The starting design is a nanobody set against a cupin domain from Actinomycetes.

Target: MTILVEWPPGHPGLPPHRHSGPSFGYVMEGALRFELEREPERVVEAGGTFWEPGGDVIHHQDGNALSDAPTRFVVTMVCAPGQPMLTVVDEEELKERAHLRAPRPSEG

Starting nanobody: QLQLVESGGGLVQAGGSLRLSCTASGSPPPDGWFRQGPGKEREFVAVIRWGDDNTYYVDSVKGRFTISRDNAKNTLYLQMNSLKSEDTAVYYCAANDYERFYYAYWGKGTRVTVSS

Modelled complex:
Amino acid sequence: MTILVEWPPGHPGLPPHRHSGPSFGYVMEGALRFELEREPERVVEAGGTFWEPGGDVIHHQDGNALSDAPTRFVVTMVCAPGQPMLTVVDEEELKERAHLRAPRPSEG
Amino acid sequence: QLQLVESGGGLVQAGGSLRLSCTASGSPPPDGWFRQGPGKEREFVAVIRWGDDNTYYVDSVKGRFTISRDNAKNTLYLQMNSLKSEDTAVYYCAANDYERFYYAYWGKGTRVTVSS
């Protein structure tokens, strides 16, 4: 499935989630916050790409890095028939797996 | 089928307060408030992210509005303080279709009128 996503300025994105299969993306406009479990958060600017393997990996951040402009990106998500495209990770599991999250910059 | 039901709107004088509620019949839970003023397009007001409760507000409501939620009741709230006439609008709660990253589910709205 390929979709166009638009986040309003400062929108924090979806809750932490998993994809059953790989996802591939391209940032058309703005700047996307991108964070996977075990990896530090990075900002993907317009013209940049990203991907994720899916499976057990938690996708922690997909929000808009800009406070004053929208961010638009295209994502292709691949999953096996009968598998969910995306599953939200509940709060209990997030707490259990918090130690797998890369160190984050201090946020004021 | 997911249904979102807003309540708490009404007529209020400038400087007053209202608390909006949005109860969902299932999943996904609502996370955002939008509004549409007379002759204007629908605009984003506030969002709260499930999981870490990270929030964002449009500049015109910062410091006056507070978004919150009660996960046990599947209910989203918007506390609106220090209301101004420009806050007059129909207020909508919305839920994202997480697979499509898109606000696919909307309530019918609750009207807020702020008089001088």
């Amino acid at each position: 499935m390929t979709i166009l996503v638009e986040w309003p300025p400062g929108h924090p994105g979806l809750p932490p989630h998993r994809h059953s299969g790989p996802s591939f993306g391209y940032v058309m406009e703005g700047a996307l916050r991108f964070e996977l479990e075990r990896e530090p958060e990075r900002v993907v600017e317009a013209g940049g790409t990203f991907w994720e393997p899916g499976g057990d990996v938690i996708h922690h951040q997909d929000g808009n890095a800009l406070s004053d402009a929208p961010t638009r990106f295209v994502v292709t998500m691949v999953c096996a028939p009968g598998q969910p495209m995306l599953t939200v990770v509940d709060e209990e599991e997030l707490k259990e797996r918090a130690h797998l999250r890369a160190p984050r910059p201090s946020e004021g | 089928q997911l249904q979102l039901v807003e309540s708490g709107g009404g007529l209020v004088q400038a400087g007053g307060s209202l608390r909006l509620s949005c109860t969902a019949s299932g999943s996904p839970p609502p996370d955002g408030w939008f509004r549409q003023g007379p002759g204007k397009e629908r605009e984003f007001v506030a969002v709260i992210r499930w999981g870490d409760d990270n929030t964002y507000y449009v500049d015109s409501v910062k410091g006056r509005f507070t978004i919150s939620r009660d996960n046990a009741k599947n209910t989203l709230y918007l506390q609106m303080n220090s209301l101004k006439s420009e806050d007059t609008a129909v207020y909508y709660c919305a839920a994202n279709d997480y697979e499509r990253f898109y606000y696919a589910y909307w309530g019918k709205g609750t009207r807020v009128t702020v008089s001088s």

All structures and effects of substitutions are computed, not measured. Numbering runs sequentially along each chain, without an antibody scheme.

The nanobody lies along the target's proline-rich loop, P8 to P16. Binder R49 hydrogen bonds to the backbone of target L14 and H60, and binder Y103 to target H11. Nearby, binder F101 rests in a hydrophobic patch formed by target I3, V5, W7, L14, M77 and L86. This is our first reference, meaning the best design so far, on which each new design is built and judged.

## Design 1

Problem: What does N54G+N96I do?

Solution: It is predicted to be neutral. Binder N54 only grazed the target, and I96 keeps the contact with target L14.

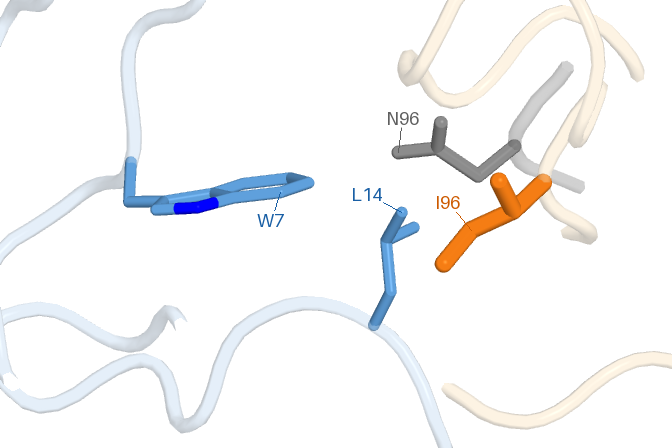
N96I beside target W7 and L14, with the old side chain gray, the new one orange and the target's residues blue. These views use one predicted model apiece and draw its polar contacts as dashes; only those that persist from model to model count as bonds in the text.

## Design 2

Problem: How does R49K+Y98Q+E99A fare?

Solution: It is strongly disfavored by the calculation, and no reliable pose emerges. Lysine may not reproduce arginine's backbone bonds, and glutamine lacks the ring that lay against target L14, P15 and V88.

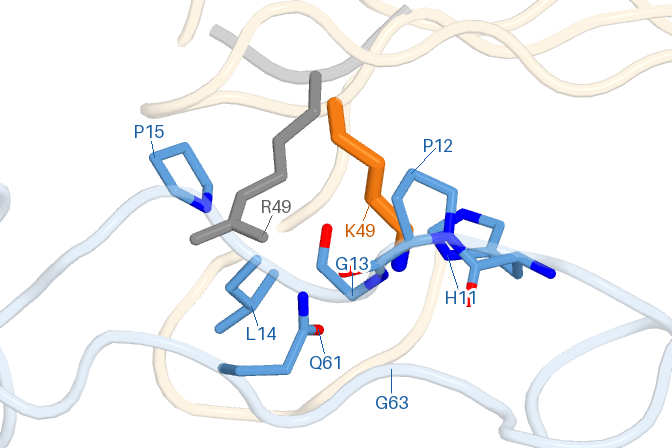
R49K, overlaid on the reference pose, near target H11 to P15 and Q61.

## Design 3

Problem: Does the larger ring of Y98W matter?

Solution: Predicted affinity hardly moves. Tryptophan keeps target P15 and V88 but gives up L14, so either aromatic seems to serve.

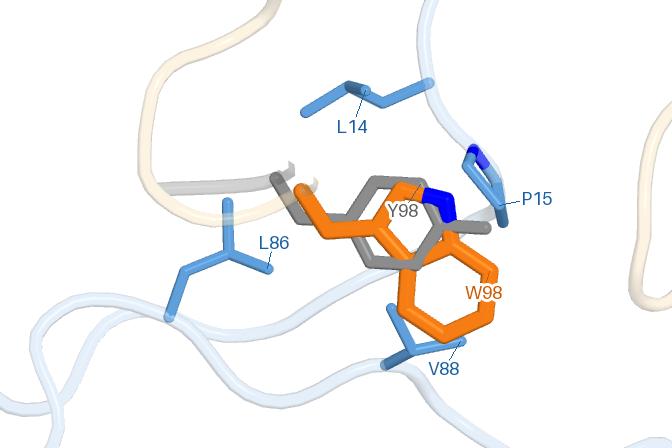
Y98W with target L14, P15, L86 and V88.

## Design 4

Problem: What comes of N54F?

Solution: The calculation is indifferent. Phenylalanine gains packing against target P12, perhaps offset by binder R49 losing its contacts with target P16 and H60.

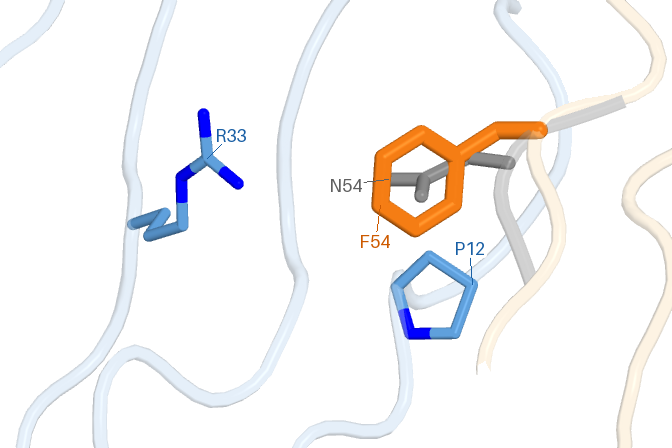
N54F near target P12 and R33.

## Design 5

Problem: What happens with N96L+E99L?

Solution: The pair is expected to enhance affinity and becomes the reference. Binder position 96 trades target L14 for W7, while L99 keeps target M85 and adds M1. Leucines plausibly suit these greasy neighbors better than polar side chains, though neither is tested alone.

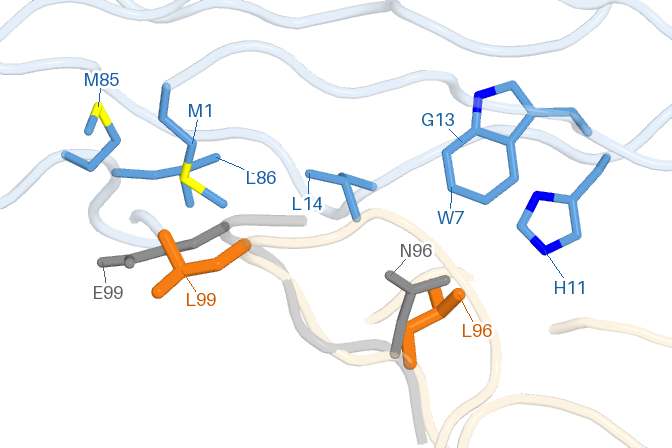
N96L+E99L with target M1, W7, L14 and M85.

## Design 6

Problem: How about L99I+F101V+Y103L?

Solution: The predicted effect is strongly negative, and the nanobody's placement becomes uncertain. Valine is probably too short for the hydrophobic patch, and leucine cannot hydrogen bond to target H11.

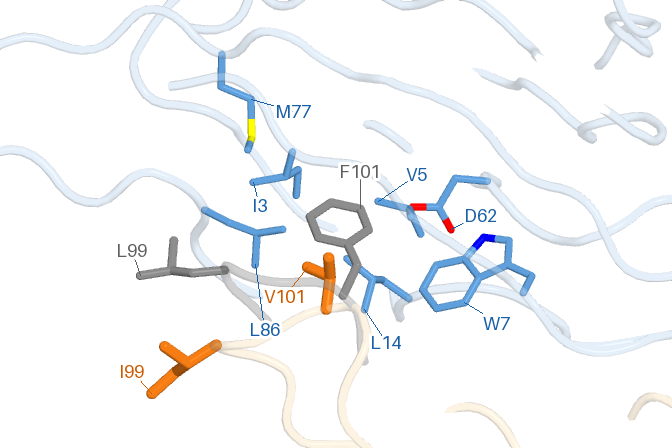
L99I+F101V near target I3, V5, W7 and L14.

## Design 7

Problem: What do two valines, L99V+Y103V, bring?

Solution: They are computed to be very unfavorable. With no trustworthy pose, we can only infer that shortening these side chains sacrifices contact with target M1, M85 and H11.

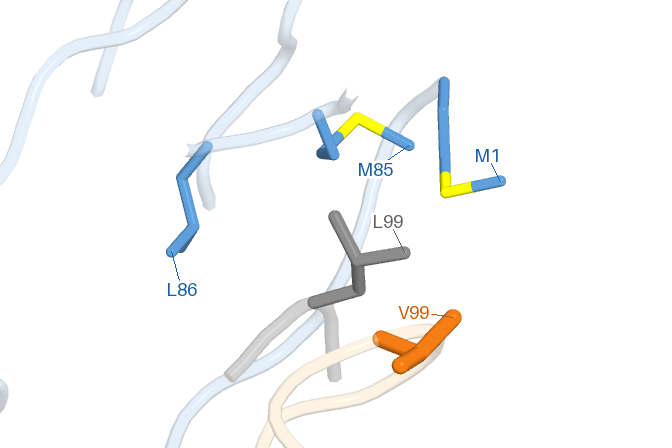
L99V beside target M1, M85 and L86.

## Design 8

Problem: What does R49I do on its own?

Solution: It is expected to reduce affinity sharply. Arginine bonded to the backbone of target P12, L14 and H60 while lying along the loop. Isoleucine has no side-chain donors and keeps only the packing against P12, which suggests that both reach and hydrogen bonding count here.

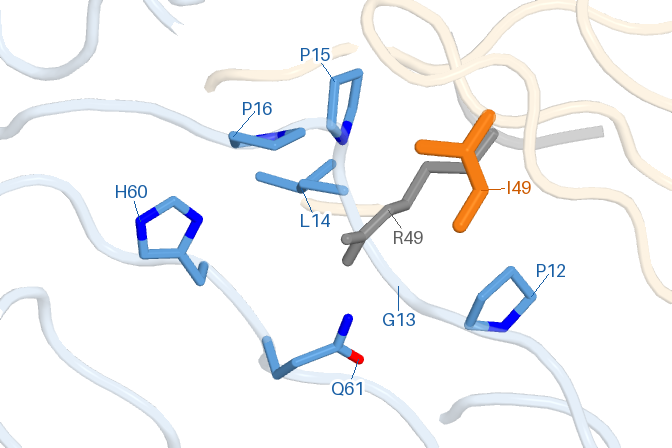
R49I with target P12 to P16, H60 and Q61.

## Design 9

Problem: Where does R49W+G51R+N54D lead?

Solution: It is predicted to be deleterious. Tryptophan preserves the loop packing but exchanges arginine's backbone bonds for one to target G13. A salt bridge from binder R69 to target E91 also goes, and binder R51's new contact with target V88 apparently cannot compensate.

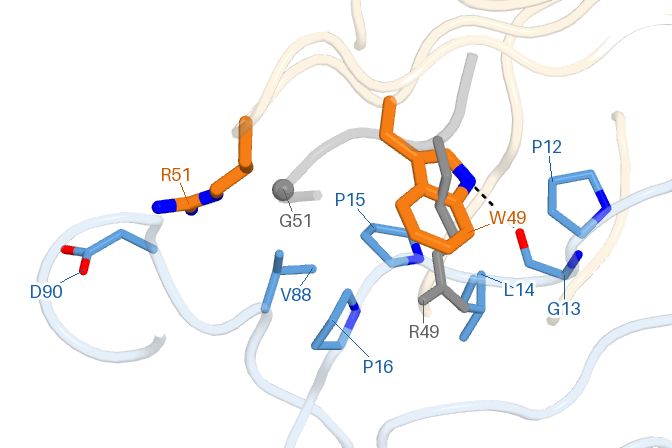
R49W+G51R near target P12 to P16, V88 and D90.

## Design 10

Problem: What is the effect of W50F+F101L?

Solution: The calculation disfavors it. Binder L101 keeps target I3, V5 and L14 but loses W7, M77 and L86, likely underfilling the patch. Binder F50 only brushes target P15, and binder R49 loses backbone bonds, so the cost may be shared.

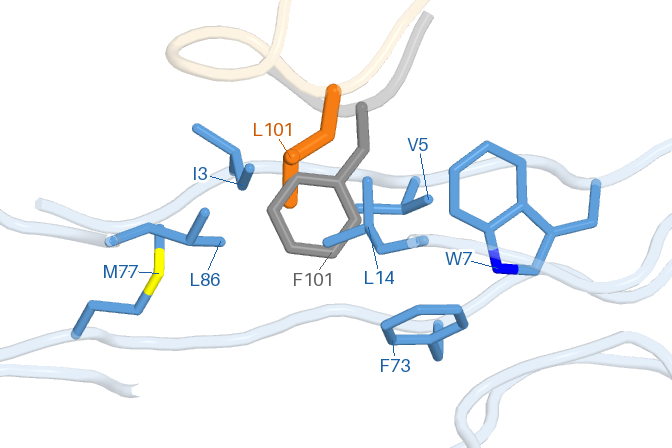
F101L among target I3, V5, W7, L14, M77 and L86.

## Design 11

Problem: How does W50M+Y56A+Y103V compare?

Solution: Its predicted effect is heavily negative, with no dependable pose. The replaced rings touched target P15, P9, G10 and H11, and their contributions cannot be separated here.

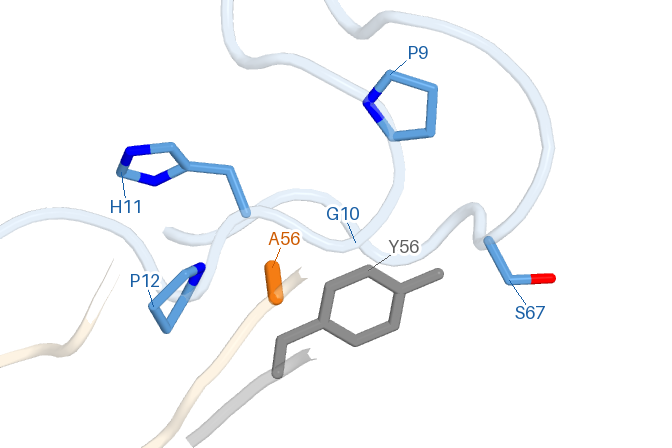
Y56A beside target P9 to P12 and S67.

## Design 12

Problem: What follows from V47E+L96V?

Solution: A large drop in affinity is predicted, and the binding mode is unresolved. Glutamate may bury a charge against target P12, while valine may fall short of target W7.

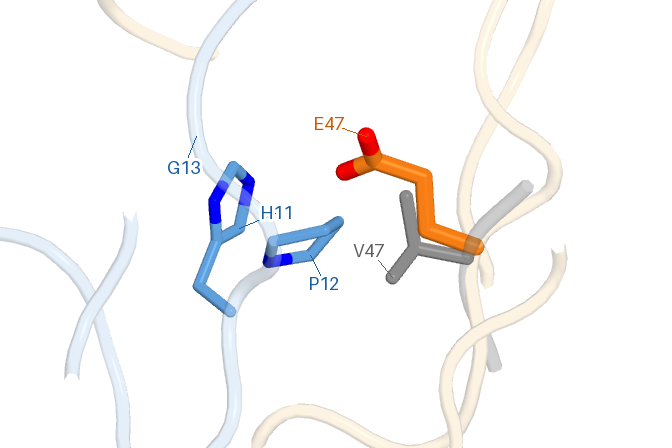
V47E near target H11, P12 and G13.

## Design 13

Problem: What does F101M change?

Solution: It is computed to be favorable and joins the reference. Methionine covers most of the same patch, including target W7, and swaps target L86 for V75. Its flexible chain may fit more comfortably than a rigid ring. Binder R49 also gains a bond to target Q61 while losing the one to P12.

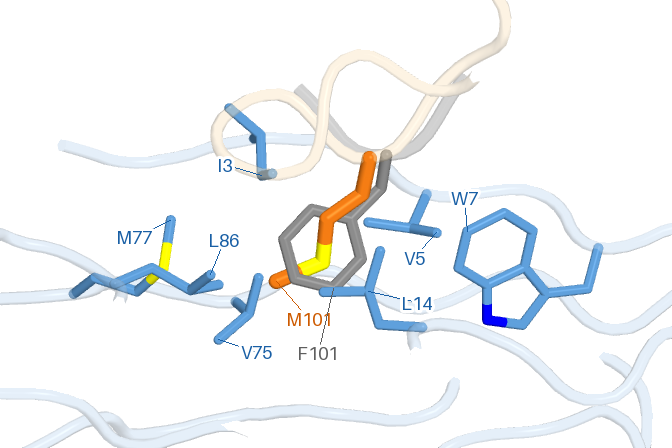
F101M among target I3, V5, W7, L14, V75, M77 and L86.

## Design 14

Problem: How does W50F+Y103L turn out?

Solution: It is predicted to be highly deleterious, leaving no credible pose. Losing tyrosine's bond to target H11 is a plausible cause, although the smaller ring near target P15 may contribute.

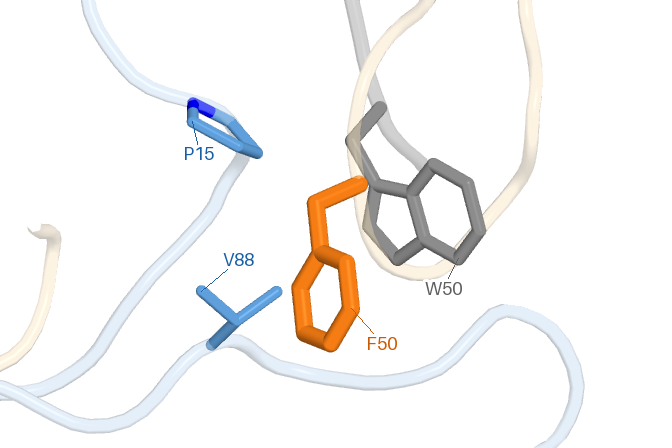
W50F with target P15 and V88.

## Design 15

Problem: What about N54E+Y98I+R100I?

Solution: The predicted effect is negative. Local contacts explain little: binder I98 keeps tyrosine's partners and adds target L86, and the other two positions were marginal. The cost may lie elsewhere, as binder R49 loses its bonds to target H60 and Q61, and binder L99 leaves target M1.

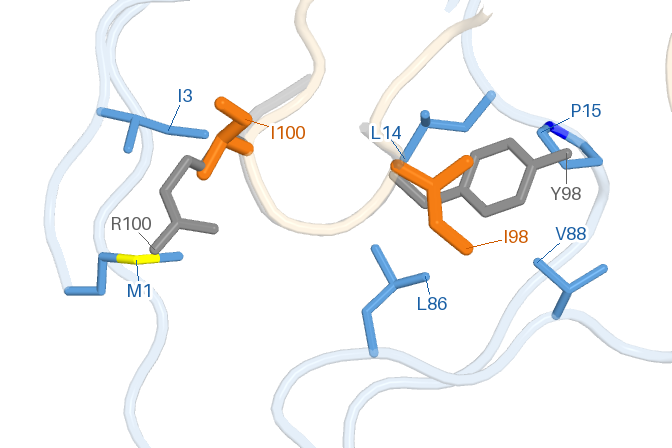
Y98I+R100I near target M1, I3, L14, P15, L86 and V88.

## Design 16

Problem: What results from W50L+D53G+Y56A?

Solution: It is favored by the calculation and becomes the reference. Binder L50 only skims the loop, G53 makes no lasting contact, and A56 touches target G10 where tyrosine met P12. Smaller neighbors may let binder R49 settle, since it regains its bond to target P12 and its packing on L14. Binder M101 loses target V75 and M77, however, so the explanation is tentative.

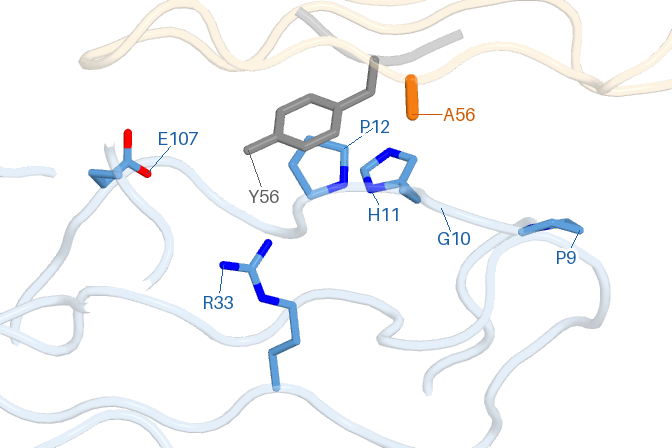
Y56A with target P9 to P12, R33 and E107.

## Design 17

Problem: How is R49Y+Y103F received?

Solution: The pair is expected to reduce affinity greatly, and no convincing pose is found. Tyrosine is unlikely to replace arginine's hydrogen bond network, and phenylalanine lacks the hydroxyl for bonding to target H11.

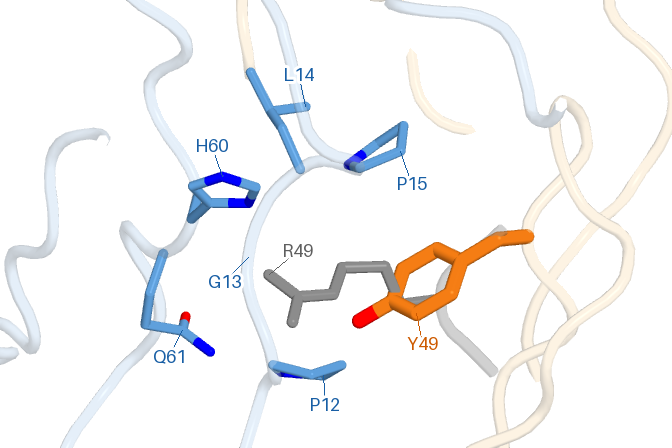
R49Y near target P12 to P15, H60 and Q61.

## Design 18

Problem: And V47Q+R49Y+Y103T?

Solution: The calculation strongly disfavors it and cannot place the nanobody reliably. All three original residues held the target loop around H11 and P12, so that grip is probably disrupted.

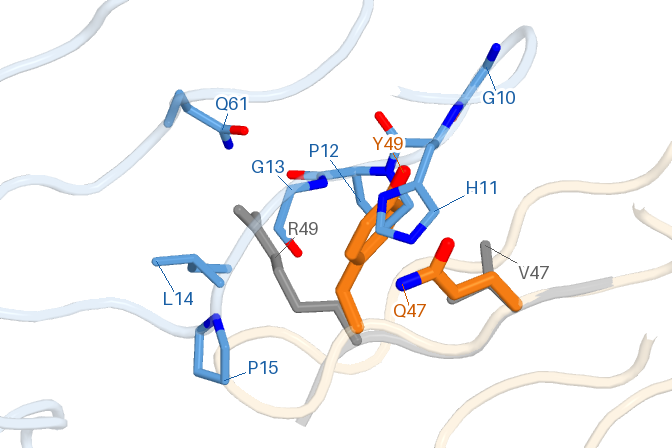
V47Q+R49Y, overlaid on the reference pose, beside target G10 to P15 and Q61.

## Design 19

Problem: What does V47H+A56T+M101Y do?

Solution: It is computed to be very unfavorable, even though binder Y101 reaches more of the patch. The added polar groups may suit these largely nonpolar sites poorly. Binder R49 also loses its bonds to target P12 and Q61 and approaches the like charge of target R101.

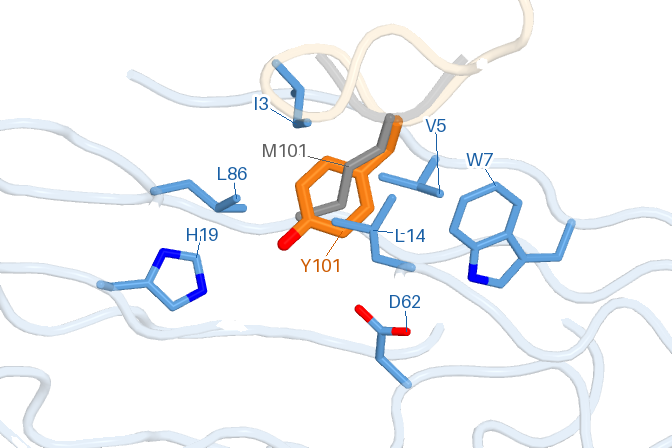
M101Y among target I3, V5, W7, L14, H19, D62 and L86.

## What the target wants

Design 16 is the best overall, with predicted binding far better than at the start. It carries W50L+D53G+Y56A+N96L+E99L+F101M.

Final nanobody: QLQLVESGGGLVQAGGSLRLSCTASGSPPPDGWFRQGPGKEREFVAVIRLGDGNTAYVDSVKGRFTISRDNAKNTLYLQMNSLKSEDTAVYYCAALDYLRMYYAYWGKGTRVTVSS

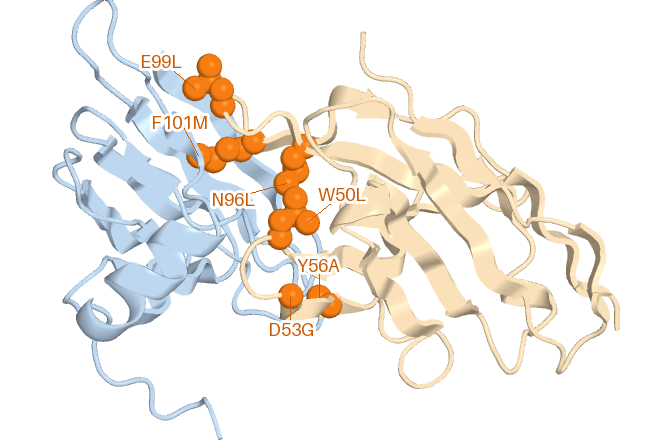
The final complex, with the target pale blue, the binder pale orange and side chains that differ from the start as orange spheres.

The predictions favor a binder that hydrogen bonds to the target's proline-rich loop and covers the adjacent hydrophobic surface. Binder position 49 calls for arginine, reaching the backbone of target P12, L14 and H60. Binder Y103 appears worth keeping for target H11: every design replacing it is strongly disfavored, though it is never changed alone.

For nonpolar packing, the predictions favor binder M101 against target I3, V5, W7 and L14, with the binder pair L96 and L99 against target W7, M1 and M85. Binder F44 and V47 line the loop, position 98 accepts tyrosine or tryptophan, and smaller residues at 50, 53 and 56 are favored as a set. The calculations argue against replacing binder R49 or Y103 and, with less certainty because the changes come in groups, against polar residues at 47 and valine, leucine or tyrosine at 101.